# Substitutions in a minibinder against a bacterial response regulator

## The starting design

The starting design is a 65-residue minibinder that lays two helices, joined by a loop, against a bacterial response regulator.

Target sequence: MSRTVLIVDDEPNIVLSIKFLINQQGYEVRTAGNGEEALQELRRQIPDLILLDIMMPKPDGYEVCQLIRSTPEWKDIPVIMLTAKGRDVEKQKGLAMGADDYITKPFATHELVAKVRAVLNERQDG

Starting binder sequence: SKRLERAYRAFRRVINPAFDPLLRAIDEAQARGPLTDAEREMFFDALDVLFAINARGNQLYEELQ

Modelled complex:
């Protein structure tokens, strides 16, 4: 039984690259290129983890995270935000919106993989 | 500002296409079978470089806004 990660980022090459990293860990990946597609994917299938880019056209990552946390079916889905380096305001806002963790761009491949594995293993340890 | 715009365009002309041959090489390697540890490490290292360069490009874009 494979766990599924939803990647939400509006840069296609980044999405495909992260998909490769996550697939190498044995997880399944779904992708969305914007907030609206992310919401459509959530309605189709609830993932075990969401990697959510903050800087997207409307709805941005904050709006998506806020909606996730306010929707009963989705409120407990782990969310890791992807944020730009040096953006303390984005970190504080993301945590206030209920994100579980963040990863600063640029990230090392091993950093991304380690955080994803940590979240997915914690979810299974229950 | 116009110097930054010119630099940004030149940067993107190089960086955006650079992902394509790497992702294609990954796909071709995976089609031949599971990646070896050495192949995986090489692709991860290459992506580390491209992620860093892409983030610098995004910083330049933000400065133009």
């Amino acid at each position: 039984m494979s766990r599924t990660v939803l990647i939400v980022d509006d840069e296609p090459n980044i999405v495909l690259s992260i998909k490769f990293l996550i697939n190498q860990q044995g997880y399944e990946v779904r992708t969305a290129g914007n907030g609206e597609e992310a919401l459509q994917e959530l309605r189709r299938q609830i993932p075990d983890l969401i990697l959510l880019d903050i800087m997207m056209p409307k709805p941005d990552g904050y709006e998506v995270c806020q909606l996730i946390r306010s929707t009963p079916e989705w409120k407990d889905i782990p969310v890791i935000m992807l944020t730009a380096k040096g953006r303390d305001v984005e970190k504080q806002k993301g945590l206030a919106m209920g994100a579980d963790d963040y990863i600063t761009k640029p990230f090392a491949t091993h950093e991304l993989v380690a955080k994803v594995r940590a979240v997915l293993n914690e979810r299974q340890d229950g | 500002s116009k110097r930054l715009e010119r630099a940004y365009r030149a940067f993107r002309r190089v960086i955006n296409p650079a992902f394509d041959p790497l992702l294609r090489a990954i796909d071709e390697a995976q089609a031949r079978g599971p990646l070896t540890d050495a192949e995986r490490e090489m692709f991860f290292d290459a992506l580390d470089v491209l992620f860093a360069i892409n983030a610098r490009g995004n910083q330049l874009y933000e400065e133009l806004q």

All structures here are modeled, so every effect on binding should be read as a prediction and not a measurement.

The binder's I26, Q30, L35, F43, F44 and L47 surround target F20. Nearby, binder F19 rests on target N13 and I14, and binder F51 lies among target I14, S17, L21, F107 and T109. The second helix also makes polar contacts: D48 hydrogen-bonds to target T109, N54 and N58 to target E11, and E62 forms a salt bridge with target R87.

Each step makes substitutions in the binder and is compared with the current lead, initially the starting design.

## Step 1: I26W and D48S

Together, I26W and D48S are strongly disfavored by the calculation. In the lead, I26 lies against target F20, and D48 hydrogen-bonds to target T109, including its backbone. The variant has no reliable pose, so its contacts cannot be read. Tryptophan may be too bulky and serine too short, but the pair does not separate these possibilities.

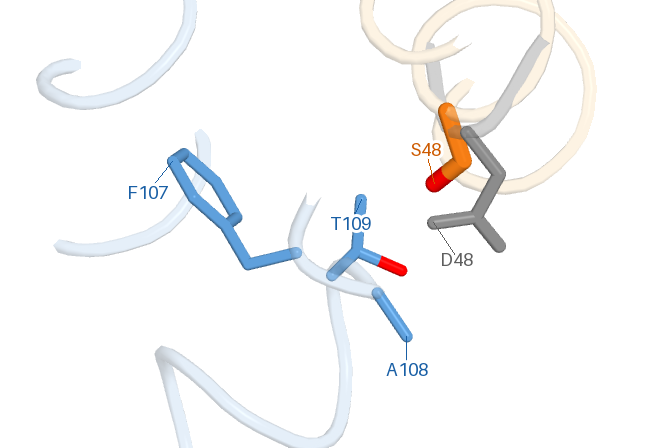
D48S near target F107, A108 and T109, with the variant overlaid on the earlier pose, the old side chain gray, the new one orange and target residues blue. Here and below, any dashes link polar atoms that lie close in one sampled model; the text goes by what most predictions agree on, which may be fewer bonds.

## Step 2: F51S

F51S is predicted to be highly deleterious. The phenylalanine reaches target I14, S17, L21, F107 and T109, and with serine the binder no longer docks in a trustworthy way. A small polar group probably leaves this largely hydrophobic hollow unfilled. Because the substitution is made alone, the loss can be assigned to position 51.

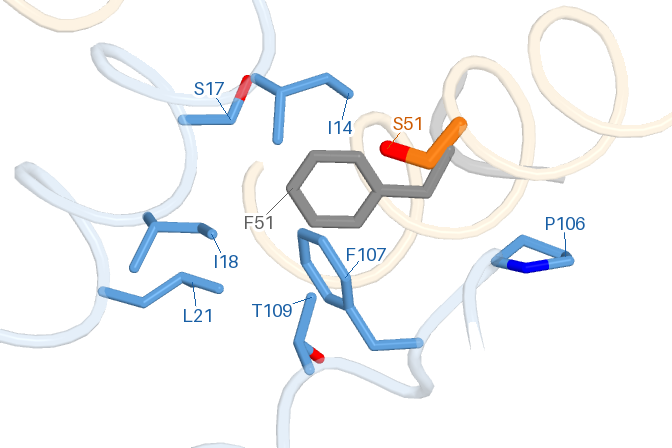
F51S among target I14, S17, I18, L21, P106, F107 and T109.

## Step 3: Q30P and F44T

The variant with Q30P and F44T is far inferior by the score. Q30's contact with target F20 disappears, and where F44 spans target F20, L21, Q24 and T109, threonine reaches only L21. Proline, which lacks a backbone NH, may also disturb the first helix. Either substitution could account for much of the loss.

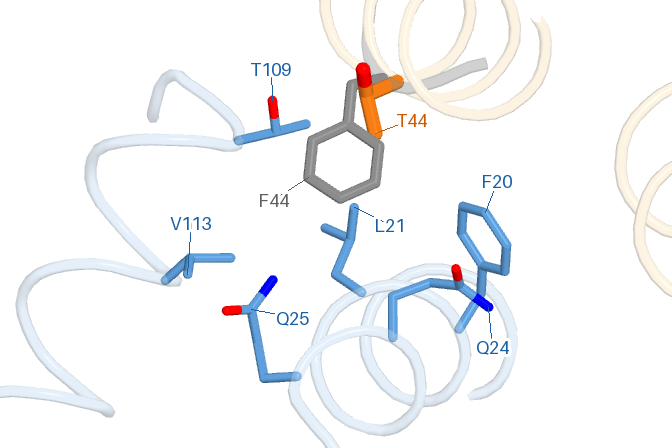
F44T beside target F20, L21, Q24, Q25, T109 and V113.

## Step 4: L35D and D48S

The calculation strongly disfavors L35D combined with D48S. The loop's L35 normally covers part of target F20, where a carboxylate would be a poor partner, and D48 supplies the hydrogen bonds to target T109. No dependable pose emerges. D48S appears in both this loss and that of step 1, which makes it suspect without isolating it.

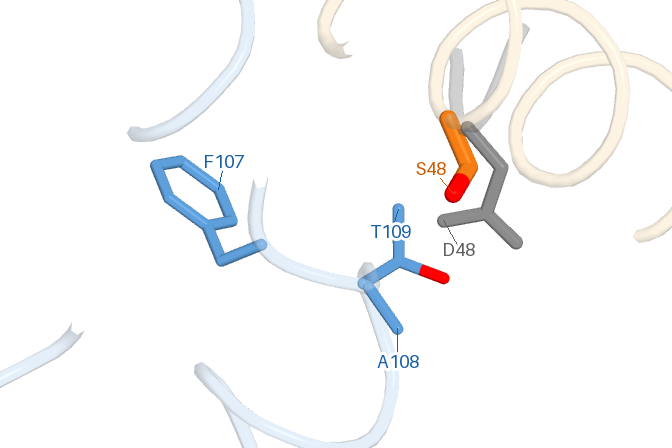
D48S near target F107, A108 and T109, with the variant overlaid on the earlier pose.

## Step 5: E62Q

E62Q is predicted to be neutral. Removing the charge ends the salt bridge with target R87, and the glutamine only grazes target M55. An ion pair at the edge of an interface competes with water, which may be why this one seems dispensable. The lead keeps E62.

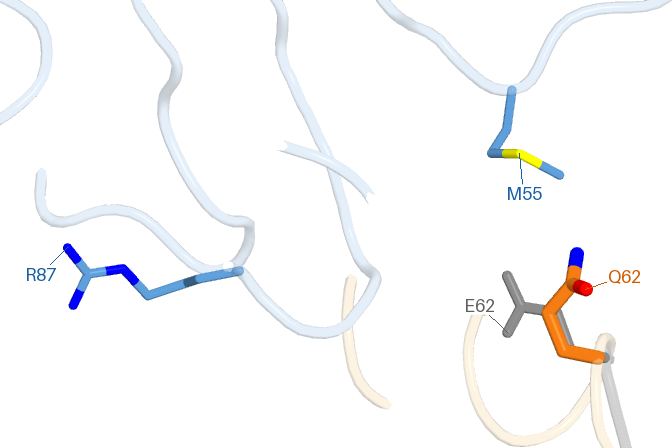
E62Q with target M55 and R87.

## Step 6: R56K

With R56K, the score is essentially unchanged. Neither side chain maintains contact with the target, and both are positive, so there is little reason to expect a difference. The lead keeps R56.

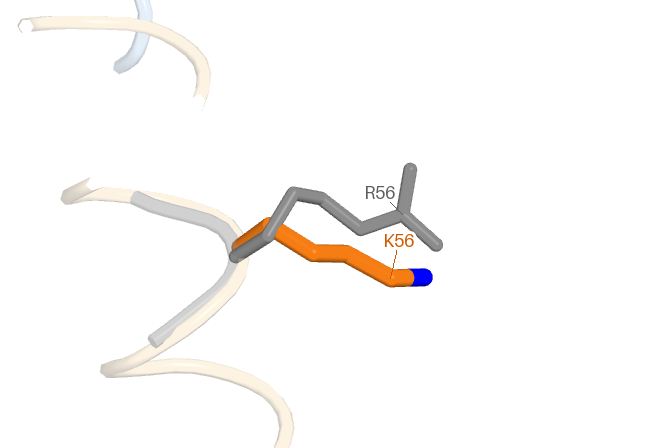
R56K, with no target residue near enough to be drawn.

## Step 7: L35A

L35A is disfavored by the calculation. Leucine reaches from the loop to target F20, whereas alanine merely brushes target Q24. The likely cost is lost nonpolar cover over the ring, a reminder that a loop residue can contribute alongside the helices.

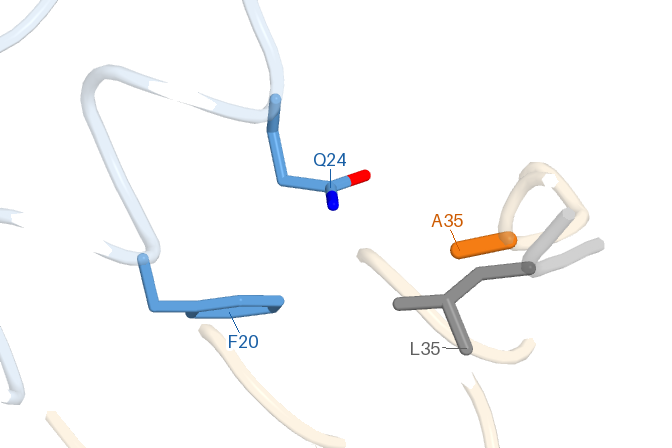
L35A near target F20 and Q24.

## Step 8: F19L and F44T

Pairing F19L with F44T is predicted to be severely deleterious. Two rings are removed, one from target N13 and I14 and the other from target F20, L21, Q24 and T109. The resulting placement is too uncertain to interpret. As in step 3, F44T accompanies a large loss but shares it with another substitution.

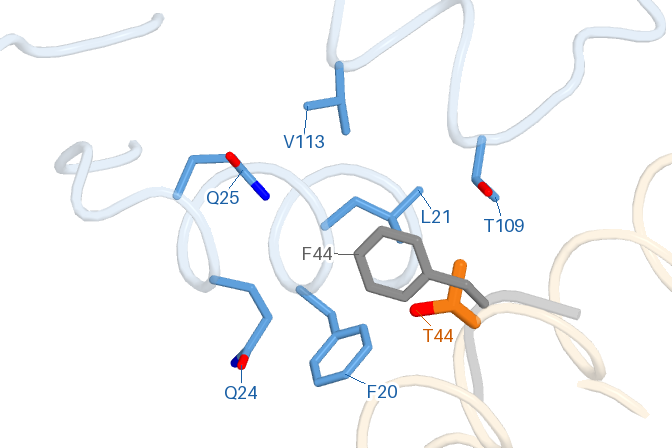
F44T with target F20, L21, Q24, Q25, T109 and V113.

## Step 9: N54W

By the score, N54W is inferior to the current lead. Tryptophan preserves asparagine's hydrogen bond to target E11 and adds packing against target E11, I14, K105 and F107. The binder's first helix also gains contacts with target N13 and S17. These additions do not explain the loss, and they show that more contact need not mean stronger predicted binding.

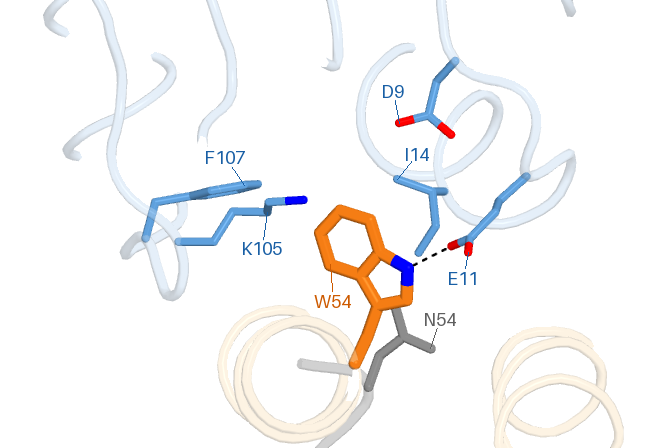
N54W among target D9, E11, I14, K105 and F107.

## Step 10: F44Y and N58H

The combination of F44Y and N58H is predicted to be deleterious. Tyrosine retains target F20, L21 and T109 but loses Q24, while histidine gives up N58's hydrogen bond to target E11. Elsewhere, binder L47 loses target S17, and binder R12 gains a salt bridge with target E11. That gain evidently does not compensate, though the cost cannot be divided between the substitutions.

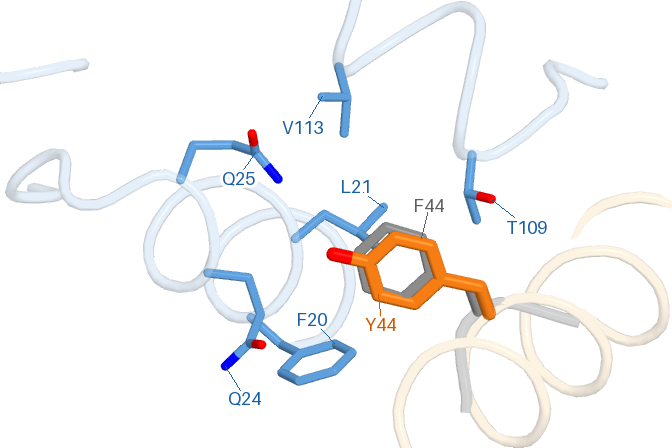
F44Y beside target F20, L21, Q24, Q25, T109 and V113.

## Step 11: P21A and N54H

P21A with N54H is favored by the calculation. Histidine keeps the hydrogen bond to target E11 and adds contact with target I14, while binder R12 forms a salt bridge with target E11. A compact polar ring may suit this boundary between charged and nonpolar surface better than tryptophan does.

Binder position 21 has no lasting target contact before or after, but alanine may make the first helix more regular. Neither substitution can be credited alone, and both pass into the new lead.

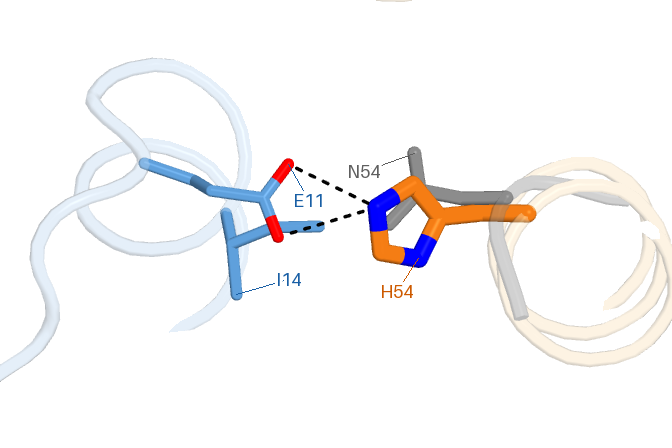
N54H with target E11 and I14.

## Step 12: F19L and F51V

F19L plus F51V is far inferior by the score. Leucine keeps target N13 but loses I14, and valine keeps target I14 and F107 but loses S17, L21 and T109. Binder H54 also trades its hydrogen bond to target E11 for simple packing. Both replacements are hydrophobic, so the result suggests that size and shape matter at one or both positions.

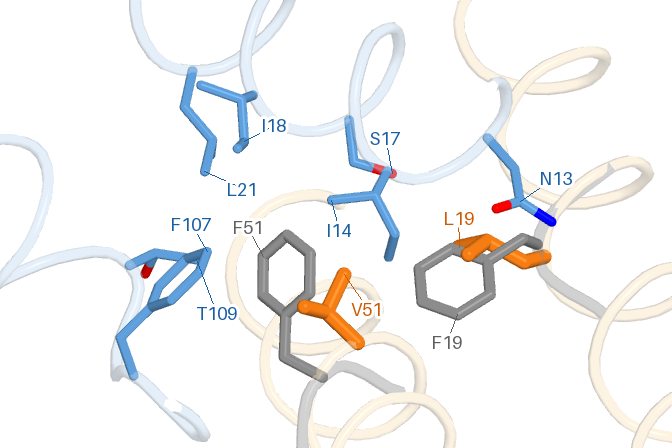
F51V and F19L with target N13, I14, S17, I18, L21, F107 and T109.

## Step 13: L35E and H54G

A large deleterious effect is predicted for L35E with H54G. Glutamate exchanges leucine's contact with target F20 for a hydrogen bond to target Q24. Glycine abandons target E11 and I14, and its flexibility may weaken the second helix. The loss fits the earlier evidence for leucine at position 35, although either substitution may dominate.

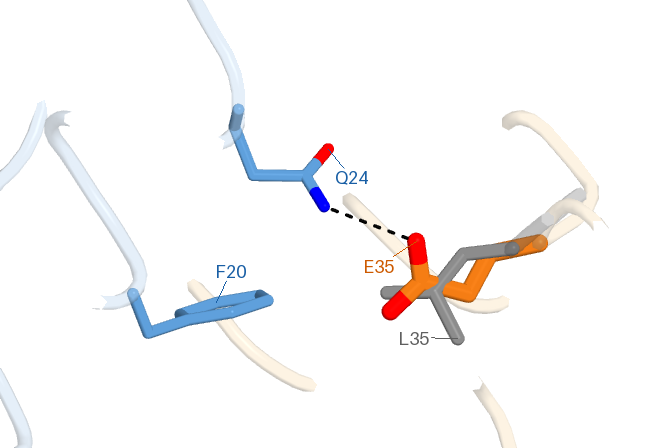
L35E near target F20 and Q24.

## Step 14: F19M

The calculation disfavors F19M. Methionine touches target N13 and I14 just as phenylalanine does, so the contacts offer no clear explanation. A flat, rigid ring may fit this surface better than a flexible chain, an inference also compatible with both F19L variants.

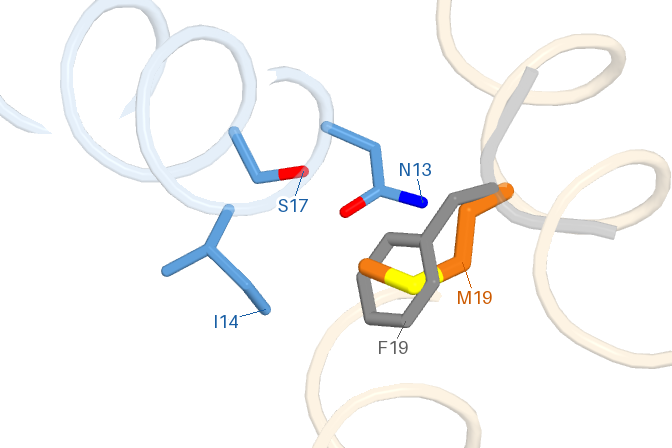
F19M with target N13, I14 and S17.

## Step 15: Q30M

Q30M comes out level with the current lead by the score. Both side chains lie against target F20, which suggests that a long, unbranched chain serves here whether or not its tip is polar. The lead keeps Q30.

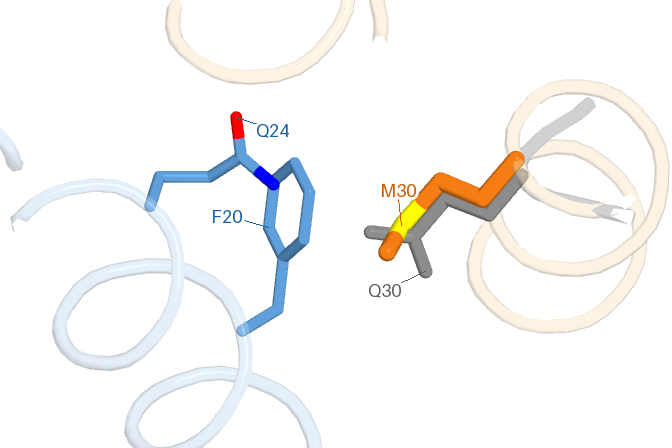
Q30M beside target F20 and Q24.

## Step 16: P17R

P17R is predicted to be beneficial. Neither residue holds a contact with the target, and binder R40's shift from hydrogen bonding with target Q24 to packing against it does not readily explain the gain. Replacing proline restores a backbone NH and may steady the first helix, as proposed for P21A. This variant becomes the current lead.

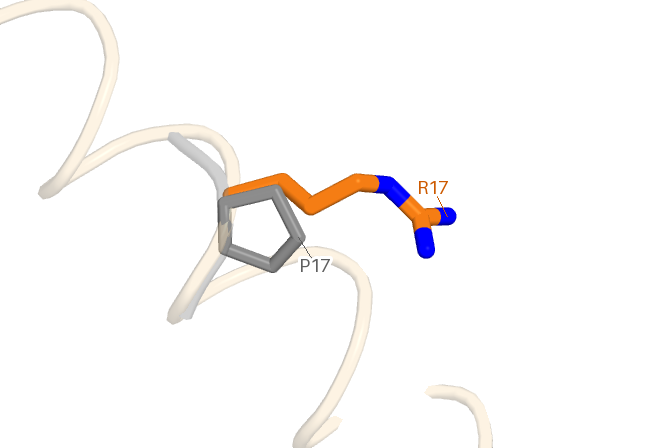
P17R, with no target residue close enough to appear.

## Step 17: F43W

The calculation is indifferent to F43W. The larger ring still rests on target F20, and binder R40 regains its hydrogen bond to target Q24. Position 43 seems to have room for either aromatic residue without profiting from extra size. The lead keeps F43.

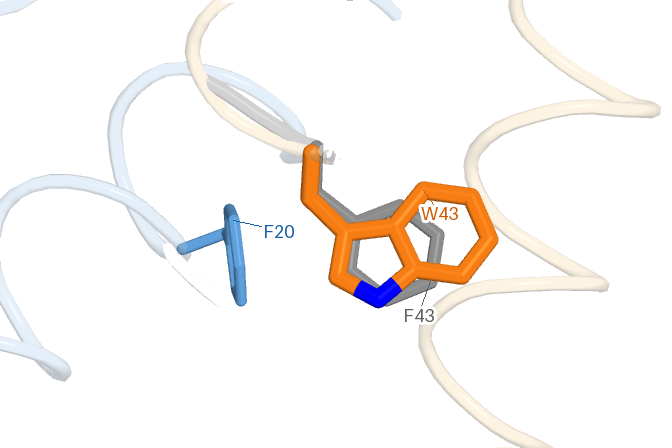
F43W against target F20.

## Step 18: L23M and A55L

L23M and A55L together are heavily disfavored by the calculation. Methionine keeps target L16 but loses N13, while leucine adds target K105 to alanine's contact with P106. Binder Q30 also loses target F20. The larger residue at position 55 might push the helix out of place, but the methionine could equally be responsible.

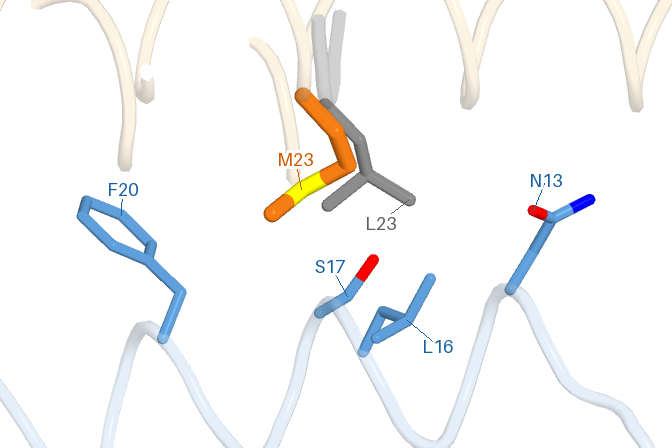
L23M near target N13, L16, S17 and F20.

## Step 19: I26Y and H54R

The variant carrying I26Y and H54R is greatly inferior by the score. Tyrosine stays on target F20 and adds a hydrogen bond to the backbone of target L16. Arginine keeps target I14 and forms a salt bridge with target E11, but brings its positive charge close to target K105.

New hydrogen bonds appear to target Q24 and H110, while binder F19, L23 and F51 lose target I14, N13 and L21, respectively. Charge repulsion or disturbed packing may outweigh the polar gains, and neither substitution is isolated.

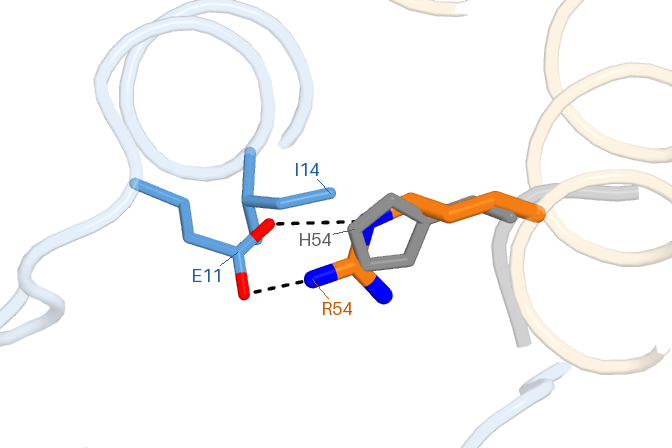
H54R with target E11 and I14.

## The final design

The best design overall is the lead from step 16, carrying P17R, P21A and N54H. It is far superior to the starting design by the score, and its interface is predicted with confidence.

Final binder sequence: SKRLERAYRAFRRVINRAFDALLRAIDEAQARGPLTDAEREMFFDALDVLFAIHARGNQLYEELQ

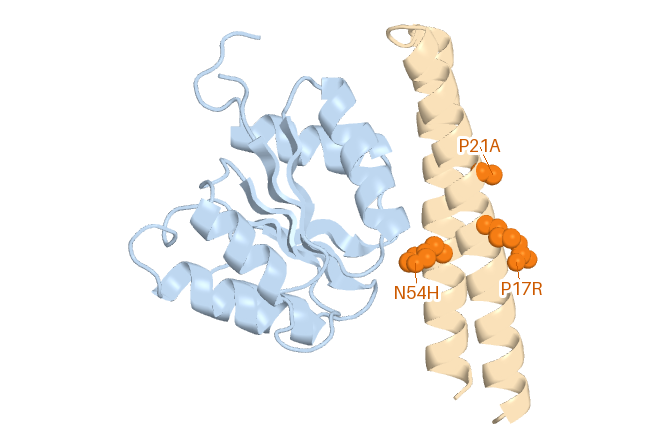
The final complex, with the target pale blue, the binder pale orange and side chains that differ from the start shown as orange spheres.

## What this target wants from a binder

The predictions favor a well-fitted hydrophobic face over target I14, F20, L21 and F107. Single substitutions support phenylalanine at binder positions 51 and 19 and leucine at 35. F44 also appears important, as does D48 with its hydrogen bonds to target T109, although both are changed only in pairs. The same caution applies to keeping L23, I26 and A55, and L47 is untested.

Near target E11 and I14, the preferred design has histidine at binder position 54, a moderately sized hydrogen-bonding ring, and it avoids proline at 17 and 21 in the first helix. There is latitude for glutamine or methionine at 30, either large aromatic tested at 43, arginine or lysine at 56, and glutamate or glutamine at 62.

The calculations argue against shrinking the central hydrophobic side chains and against tryptophan at binder position 54. More tentatively, they discourage an acidic residue beside target F20 and a positive charge near target K105. Above all, they favor preserving the existing nonpolar fit over adding contacts for their own sake.